# A minibinder for a Methanomicrobiales nucleotidyltransferase

The binder covers one face of a helix, a neighboring strand and nearby loops on its target, a nucleotidyltransferase from Methanomicrobiales.

Target sequence: MTRTIRPVVHIFAAKAREACGDAIEEILLFGSVARGDDRPDSDIDILVITRNEDFRLRELLTGLAFDLMVETGEYLSVKVLSRADVTACRNYSFIRNVATDGVAV

Starting binder: SYNFDPEEVRRIIEKVRERLGEAYRQAMELIRELKAQGYSPEIVRLKALRFLFIYLYRKVLAMRKQGYDSSNPEFRAASELLEEIRGIFLRNA

The predicted pose of the binder on its target:
Amino acid sequence: MTRTIRPVVHIFAAKAREACGDAIEEILLFGSVARGDDRPDSDIDILVITRNEDFRLRELLTGLAFDLMVETGEYLSVKVLSRADVTACRNYSFIRNVATDGVAV
Amino acid sequence: SYNFDPEEVRRIIEKVRERLGEAYRQAMELIRELKAQGYSPEIVRLKALRFLFIYLYRKVLAMRKQGYDSSNPEFRAASELLEEIRGIFLRNA
Repeated sequence: MTRTIRPVVHIFAAKAREACGDAIEEILLFGSVARGDDRPDSDIDILVITRNEDFRLRELLTGLAFDLMVETGEYLSVKVLSRADVTACRNYSFIRNVATDGVAV
Repeated sequence: SYNFDPEEVRRIIEKVRERLGEAYRQAMELIRELKAQGYSPEIVRLKALRFLFIYLYRKVLAMRKQGYDSSNPEFRAASELLEEIRGIFLRNA
């Protein structure tokens, strides 16, 4: 059975790429939603991997996620890490969870 | 972007102070820090409301997982204030 990704995830990804697509390397869904064992009120865990560390890009992406939370009522837990940070933090539990269960969007 | 009535923001922060002291303390700490960094009053209001929305949303979710509902005064305060702040954002989007 094919797992249907919630529309808000696709909307976030589209808005993020529209706003700053060249700076984004990957957008990954992880956590209970990616595993398919989520509840309707579960957090939607998203990792955005960027080419470089960029505070303004992080602010922009978290603002986009916030606006979607207000509009939809679904909680988007967005983490933004550079590629270098992902490599350096490979032993952190959420990075290991992304490696195990992550779904590209 | 959002354009908030300063009095509306002040009223909601006062309601948070009256009902959820820890949320208030953290919001005021953020406001003090943002002002010290030189952010405009408009941006300080935006960031403070965003902080409170996220704080309350996470609090409601955590309490719901623990089995709380609106019979609990703290859960009720968090839920009501969350919805009020959401309304402020929706009206001013």

All structures and outcomes here are computed rather than measured, with each effect inferred by comparing predicted interfaces. Each round alters the working design, and its replacements carry forward only if the variant ranks higher.

## L61G

L61, on binder helix 3, rests against target D41 and Y75. What happens when glycine replaces it?

Predicted binding is essentially unchanged. G61 makes no lasting contact, while binder F53 picks up target M69. The leucine seems dispensable here.

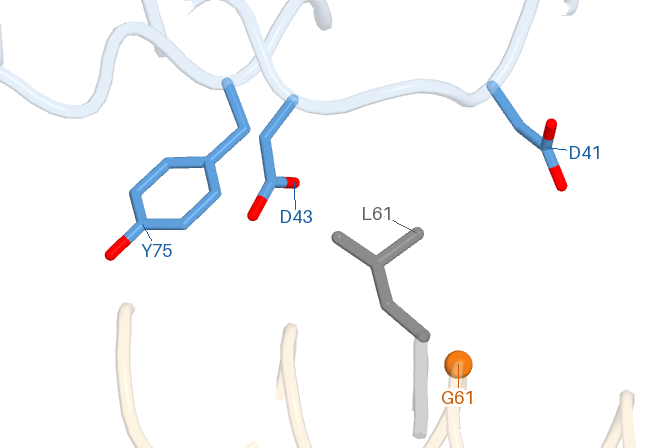
L61G near target D41, D43 and Y75, with the old side chain gray, the new one orange and target residues blue. In every panel, a dashed line is a polar contact in that particular model; the text counts only contacts that most of the models share.

## R86G + L90F

On binder helix 4, R86 and L90 both touch target V70, and R86 hydrogen-bonds to its backbone. How do glycine and phenylalanine compare?

The variant ranks far lower and has no reliable placement on the target. A lost hydrogen bond, a loosened helix or crowding by the ring could each be responsible.

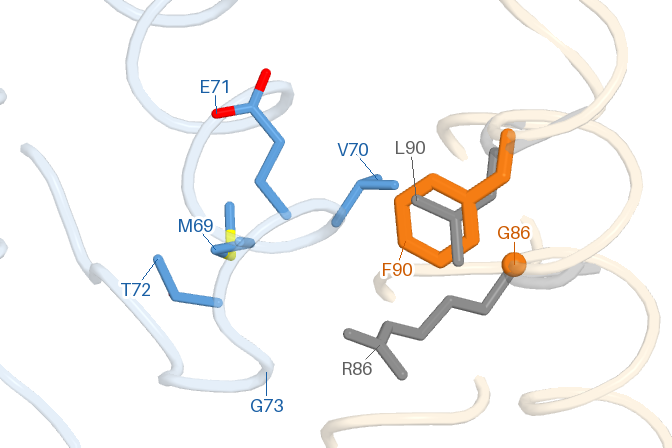
R86G + L90F overlaid on the earlier pose, beside target M69, V70, E71, T72 and G73.

## R58M + K65R

Binder R58 lies against target Y75 and hydrogen-bonds to it, while binder K65 has no stable partner. What follows from replacing both?

Predicted binding is improved, and this becomes the working design. M58 still touches Y75, without the hydrogen bond, and R65 forms a salt bridge with target D41. Binder F53 and Y57 gain target M69, while binder L61 leaves Y75. The new charge pair may help, though neither replacement is tested alone.

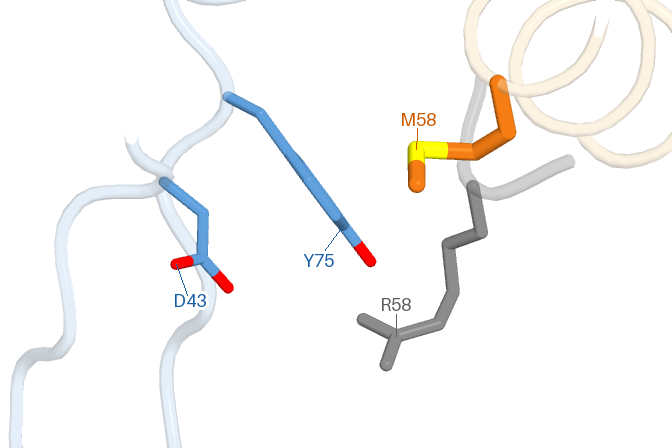
R58M beside target D43 and Y75.

## I54A + R65P

Binder I54 sits against target F66 and M69, and binder R65 pairs with target D41. What do alanine and proline do here?

Predicted affinity is much lower, and no dependable binding mode emerges. Alanine probably leaves a hydrophobic gap, while proline cannot form the salt bridge and may distort helix 3.

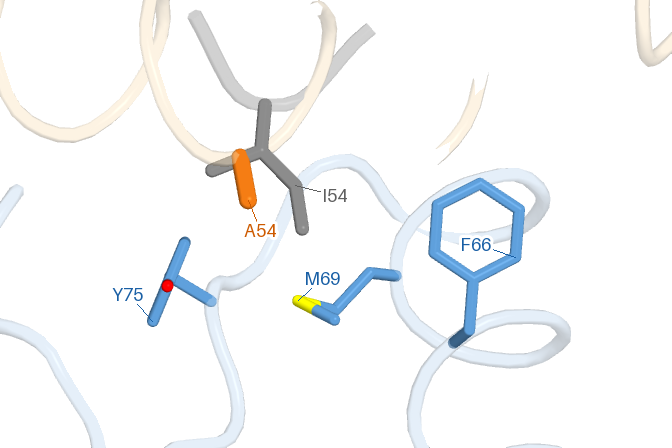
I54A with target F66, M69 and Y75.

## R86S

Binder R86 touches target V70 and hydrogen-bonds to the backbone of V70 and E71. How does serine fare?

It ranks far lower, leaving the binder's position uncertain. This single replacement shows that position 86 matters, probably because serine is too short to reach the backbone carbonyls at the end of the target helix.

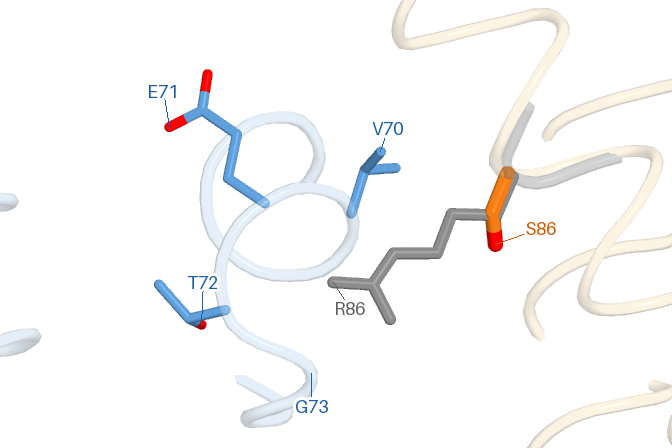
R86S overlaid on the earlier pose, near target V70, E71, T72 and G73.

## M58R + A93R

Binder M58 contacts target Y75, while the binder's terminal A93 has no regular contact. What is the effect of arginine at both?

Predicted affinity is higher, so both carry forward. R58 regains its hydrogen bond to Y75, and R93 forms a salt bridge with target E71. Either polar interaction could account for the gain.

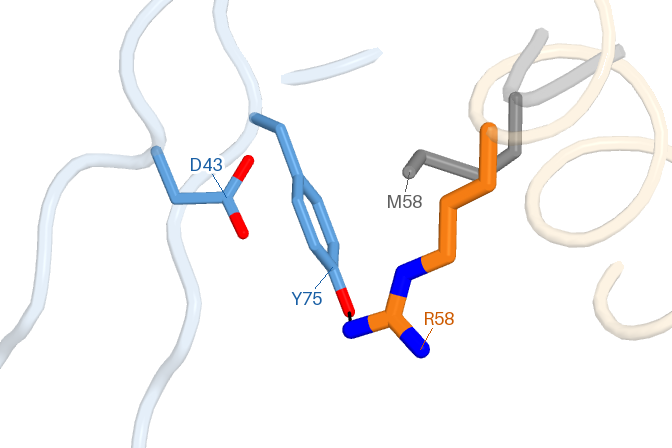
M58R next to target D43 and Y75.

## E22P

E22, on binder helix 2, makes no sustained contact with the target. Where does a proline variant rank?

It ranks about level with the working design and is not kept. P22 also stays off the target. Proline usually strains a helix, so this interface result says little about the binder's own stability.

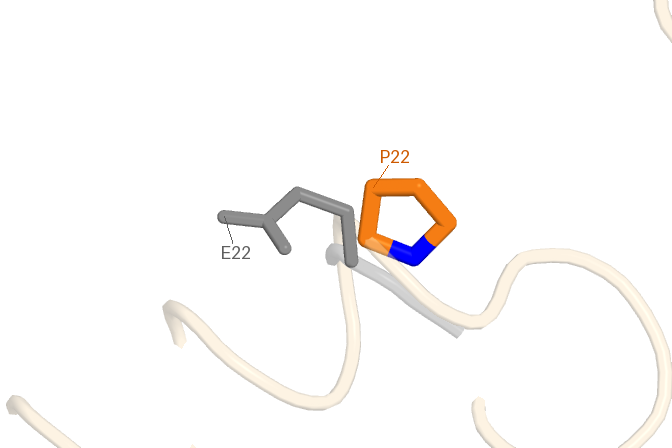
E22P, with no target residue near enough to draw.

## R50A + R58V

Binder R50 leans on target F66, and binder R58 touches and hydrogen-bonds to target Y75. What comes of shortening both?

Predicted binding is sharply reduced, with no trustworthy arrangement of the complex. Long arginine side chains can cover aromatic rings that alanine and valine may fail to reach, but the two effects cannot be separated.

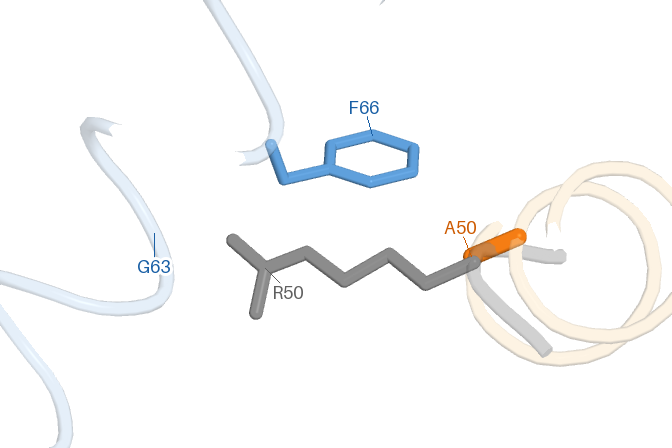
R50A near target G63 and F66.

## Y57Q + R93N

Binder Y57 contacts target M69 and Y75 and hydrogen-bonds to the backbone of target G73, while binder R93 pairs with target E71. How do two amide side chains compare?

This pair ranks much lower, and the binder cannot be placed with confidence. Glutamine may be too polar for the hydrophobic patch, and asparagine lacks the charge for a salt bridge.

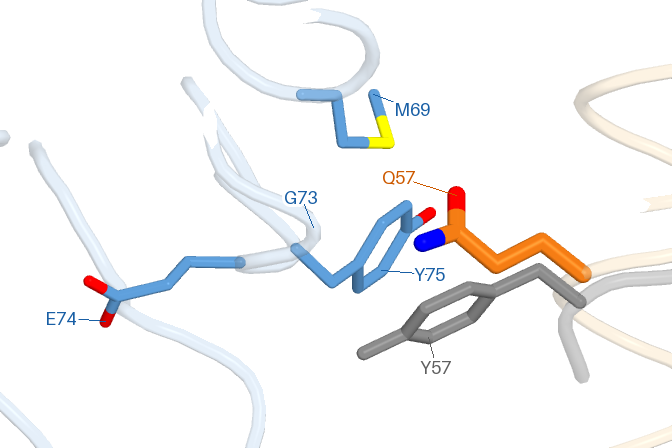
Y57Q among target M69, G73, E74 and Y75.

## F53I

Binder F53 spans target F66, M69 and V70. What happens with isoleucine, another hydrophobic residue?

Predicted affinity is far lower. I53 retains F66 and M69 but misses V70. Binder Y57 and R86 gain packing against target G73, but binder Y2 and I54 lose theirs against target D67 and M69, respectively, and binder K47 loses its salt bridge to target E59. The broad ring probably fills this surface better than a short, branched chain.

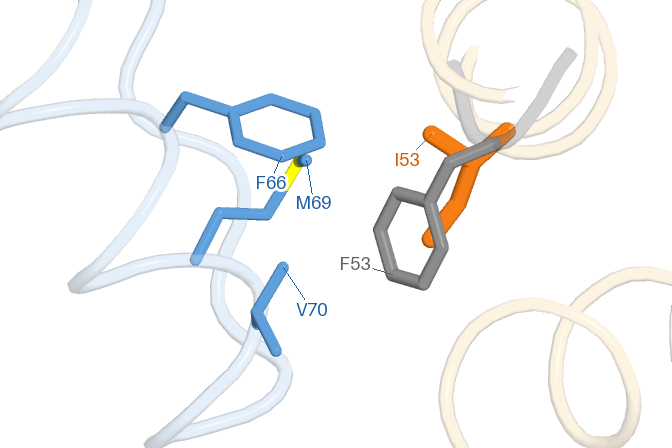
F53I facing target F66, M69 and V70.

## Y57L

Binder Y57 lies against target M69 and Y75, with a hydrogen bond to the backbone of target G73. How does leucine fare?

Predicted binding is improved, and L57 joins the working design. It nestles against all three residues without the hydrogen bond. Binder R65 now makes backbone hydrogen bonds with target R39 and D41 and presses against D41. The gain comes despite losing binder Y2's packing on target D67, binder K47's bridge to target E59 and binder R58's hydrogen bond to Y75. The smaller side chain may let helix 3 settle closer to the target loop.

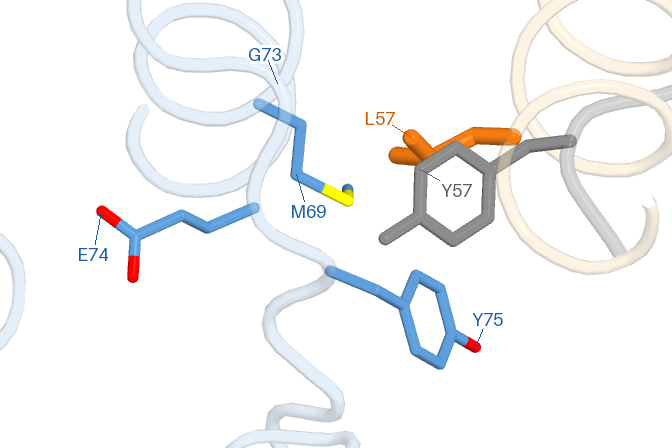
Y57L beside target M69, G73, E74 and Y75.

## L57Y + R65W

Binder L57 touches target M69, G73 and Y75, while binder R65 engages target R39 and D41. What do two aromatic residues bring?

The variant ranks far lower. Y57 recovers its G73 hydrogen bond and touches G73 and Y75, but not M69, and W65 touches only R39. Tyrosine already ranks below leucine, and bulky tryptophan may add to the cost by giving up D41.

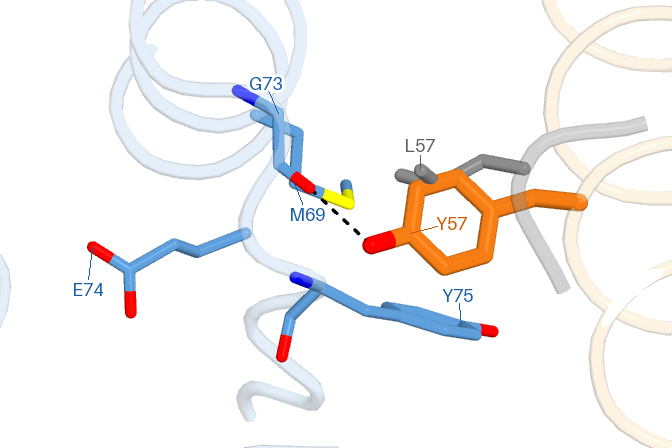
L57Y with target M69, G73, E74 and Y75.

## L57F + F89L

Binder L57 meets target M69, G73 and Y75, and binder F89 meets target F66 and V70. What if they trade side chains?

Predicted affinity is about the same, so the working design stands. F57 exchanges M69 for target E74, and L89 keeps both partners. Binder R58 regains its Y75 hydrogen bond and binder R93 touches target E71, while binder R65 loses its bond to target R39. These shifts may offset one another.

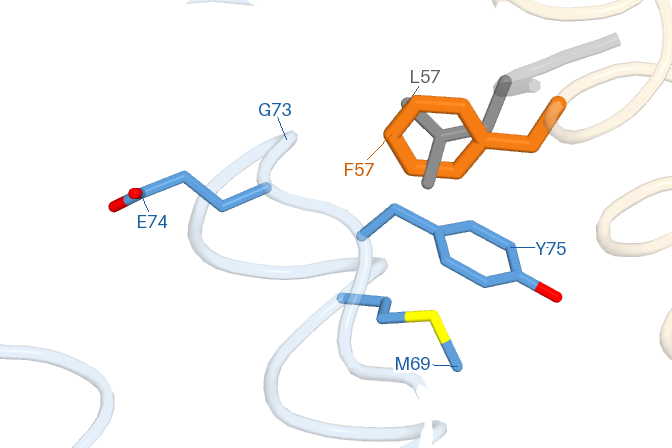
L57F near target M69, G73, E74 and Y75.

## L57E + L61F

Binder L57 covers target M69, G73 and Y75, and binder L61 adjoins target D41. How do glutamate and phenylalanine perform?

Predicted binding is greatly reduced, and the binder shifts. E57 only grazes leucine's partners, F61 still meets D41, and binder R65 loses its hold on target R39 and D41. A charge on a largely nonpolar patch is a plausible cause, although the larger F61 may contribute.

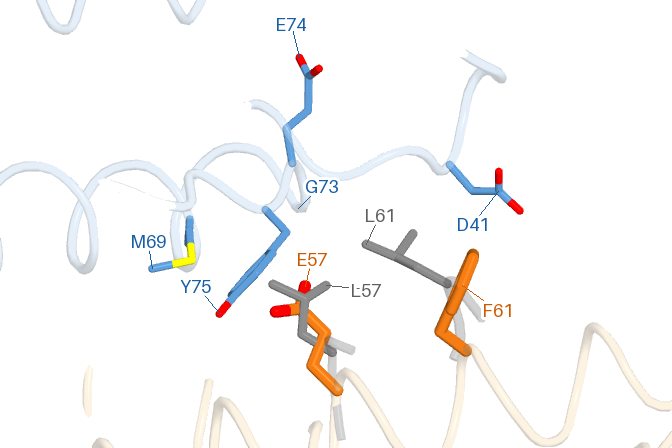
L57E + L61F with target D41, M69, G73, E74 and Y75.

## I12F

I12, on binder helix 1, has no consistent target partner. What does phenylalanine do there?

Predicted binding is roughly unchanged, and I12 stays. F12 likewise makes no lasting contact, which probably explains the result.

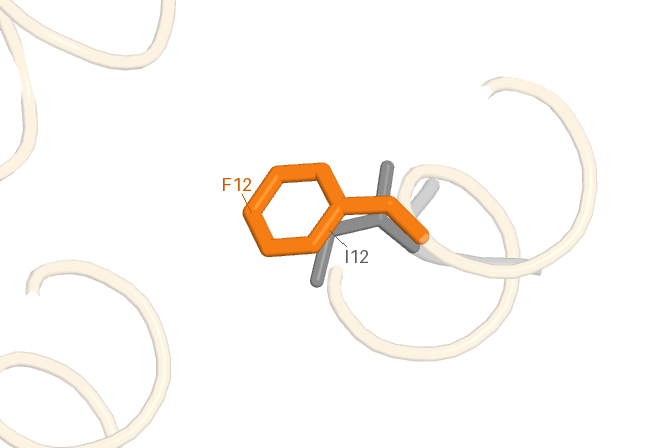
I12F, with no target residue within drawing range.

## R65M

Binder R65 makes backbone hydrogen bonds with target R39 and D41 and lies against D41. How does uncharged methionine compare?

The two rank about equally, so R65 remains. M65 keeps the backbone bond to R39 and the packing against D41, but loses the D41 hydrogen bond. In this setting, a long, flexible side chain seems to matter more than charge.

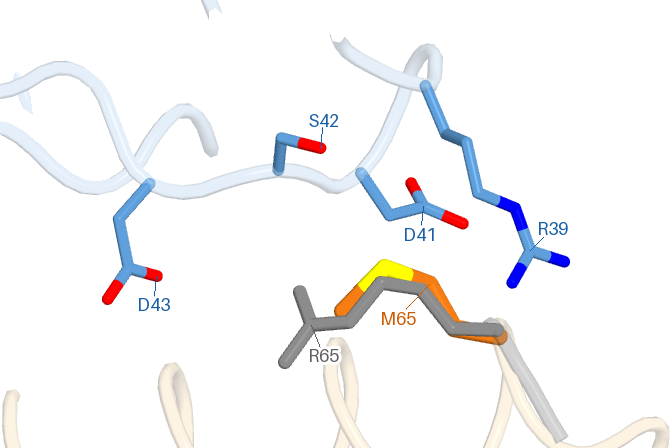
R65M beside target R39, D41, S42 and D43.

## Y57L + K65R + A93R

The best design overall carries these three replacements and ranks far higher than the start, with a confidently predicted interface.

Final binder: SYNFDPEEVRRIIEKVRERLGEAYRQAMELIRELKAQGYSPEIVRLKALRFLFIYLLRKVLAMRRQGYDSSNPEFRAASELLEEIRGIFLRNR

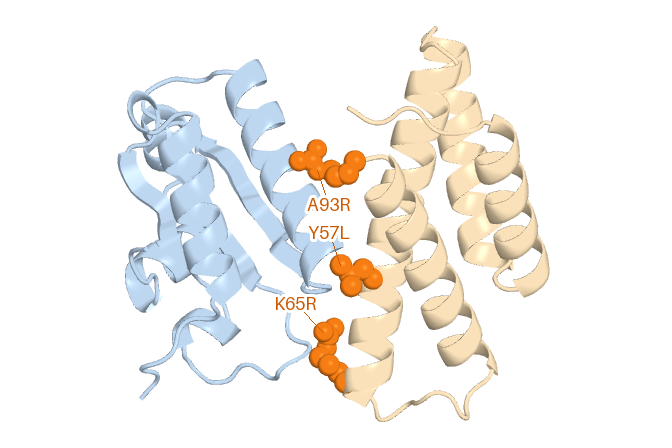
The whole final complex, with the target pale blue, the binder pale orange and side chains that differ from the start as orange spheres.

## What this target wants from a binder

The predictions favor hydrophobic cover over target F66, M69, V70 and Y75, supplied by binder F53, I54, L57, F89 and L90 and flanked by binder R50 and R58. Position 53 prefers phenylalanine to isoleucine. Position 57 prefers leucine to tyrosine, and accepts phenylalanine when paired with leucine at 89.

At the edges, they favor arginine at binder position 86 to reach the backbone of target V70 and E71, and arginine or methionine at binder position 65 against target R39 and D41. Binder R93 can pair with target E71, though that contact is not a steady feature of the final complex.

The predictions argue against serine at binder position 86 and isoleucine at 53. Evidence from paired replacements alone also cautions against glutamine or glutamate at 57, proline or tryptophan at 65, and short side chains at 50, 54 and 58.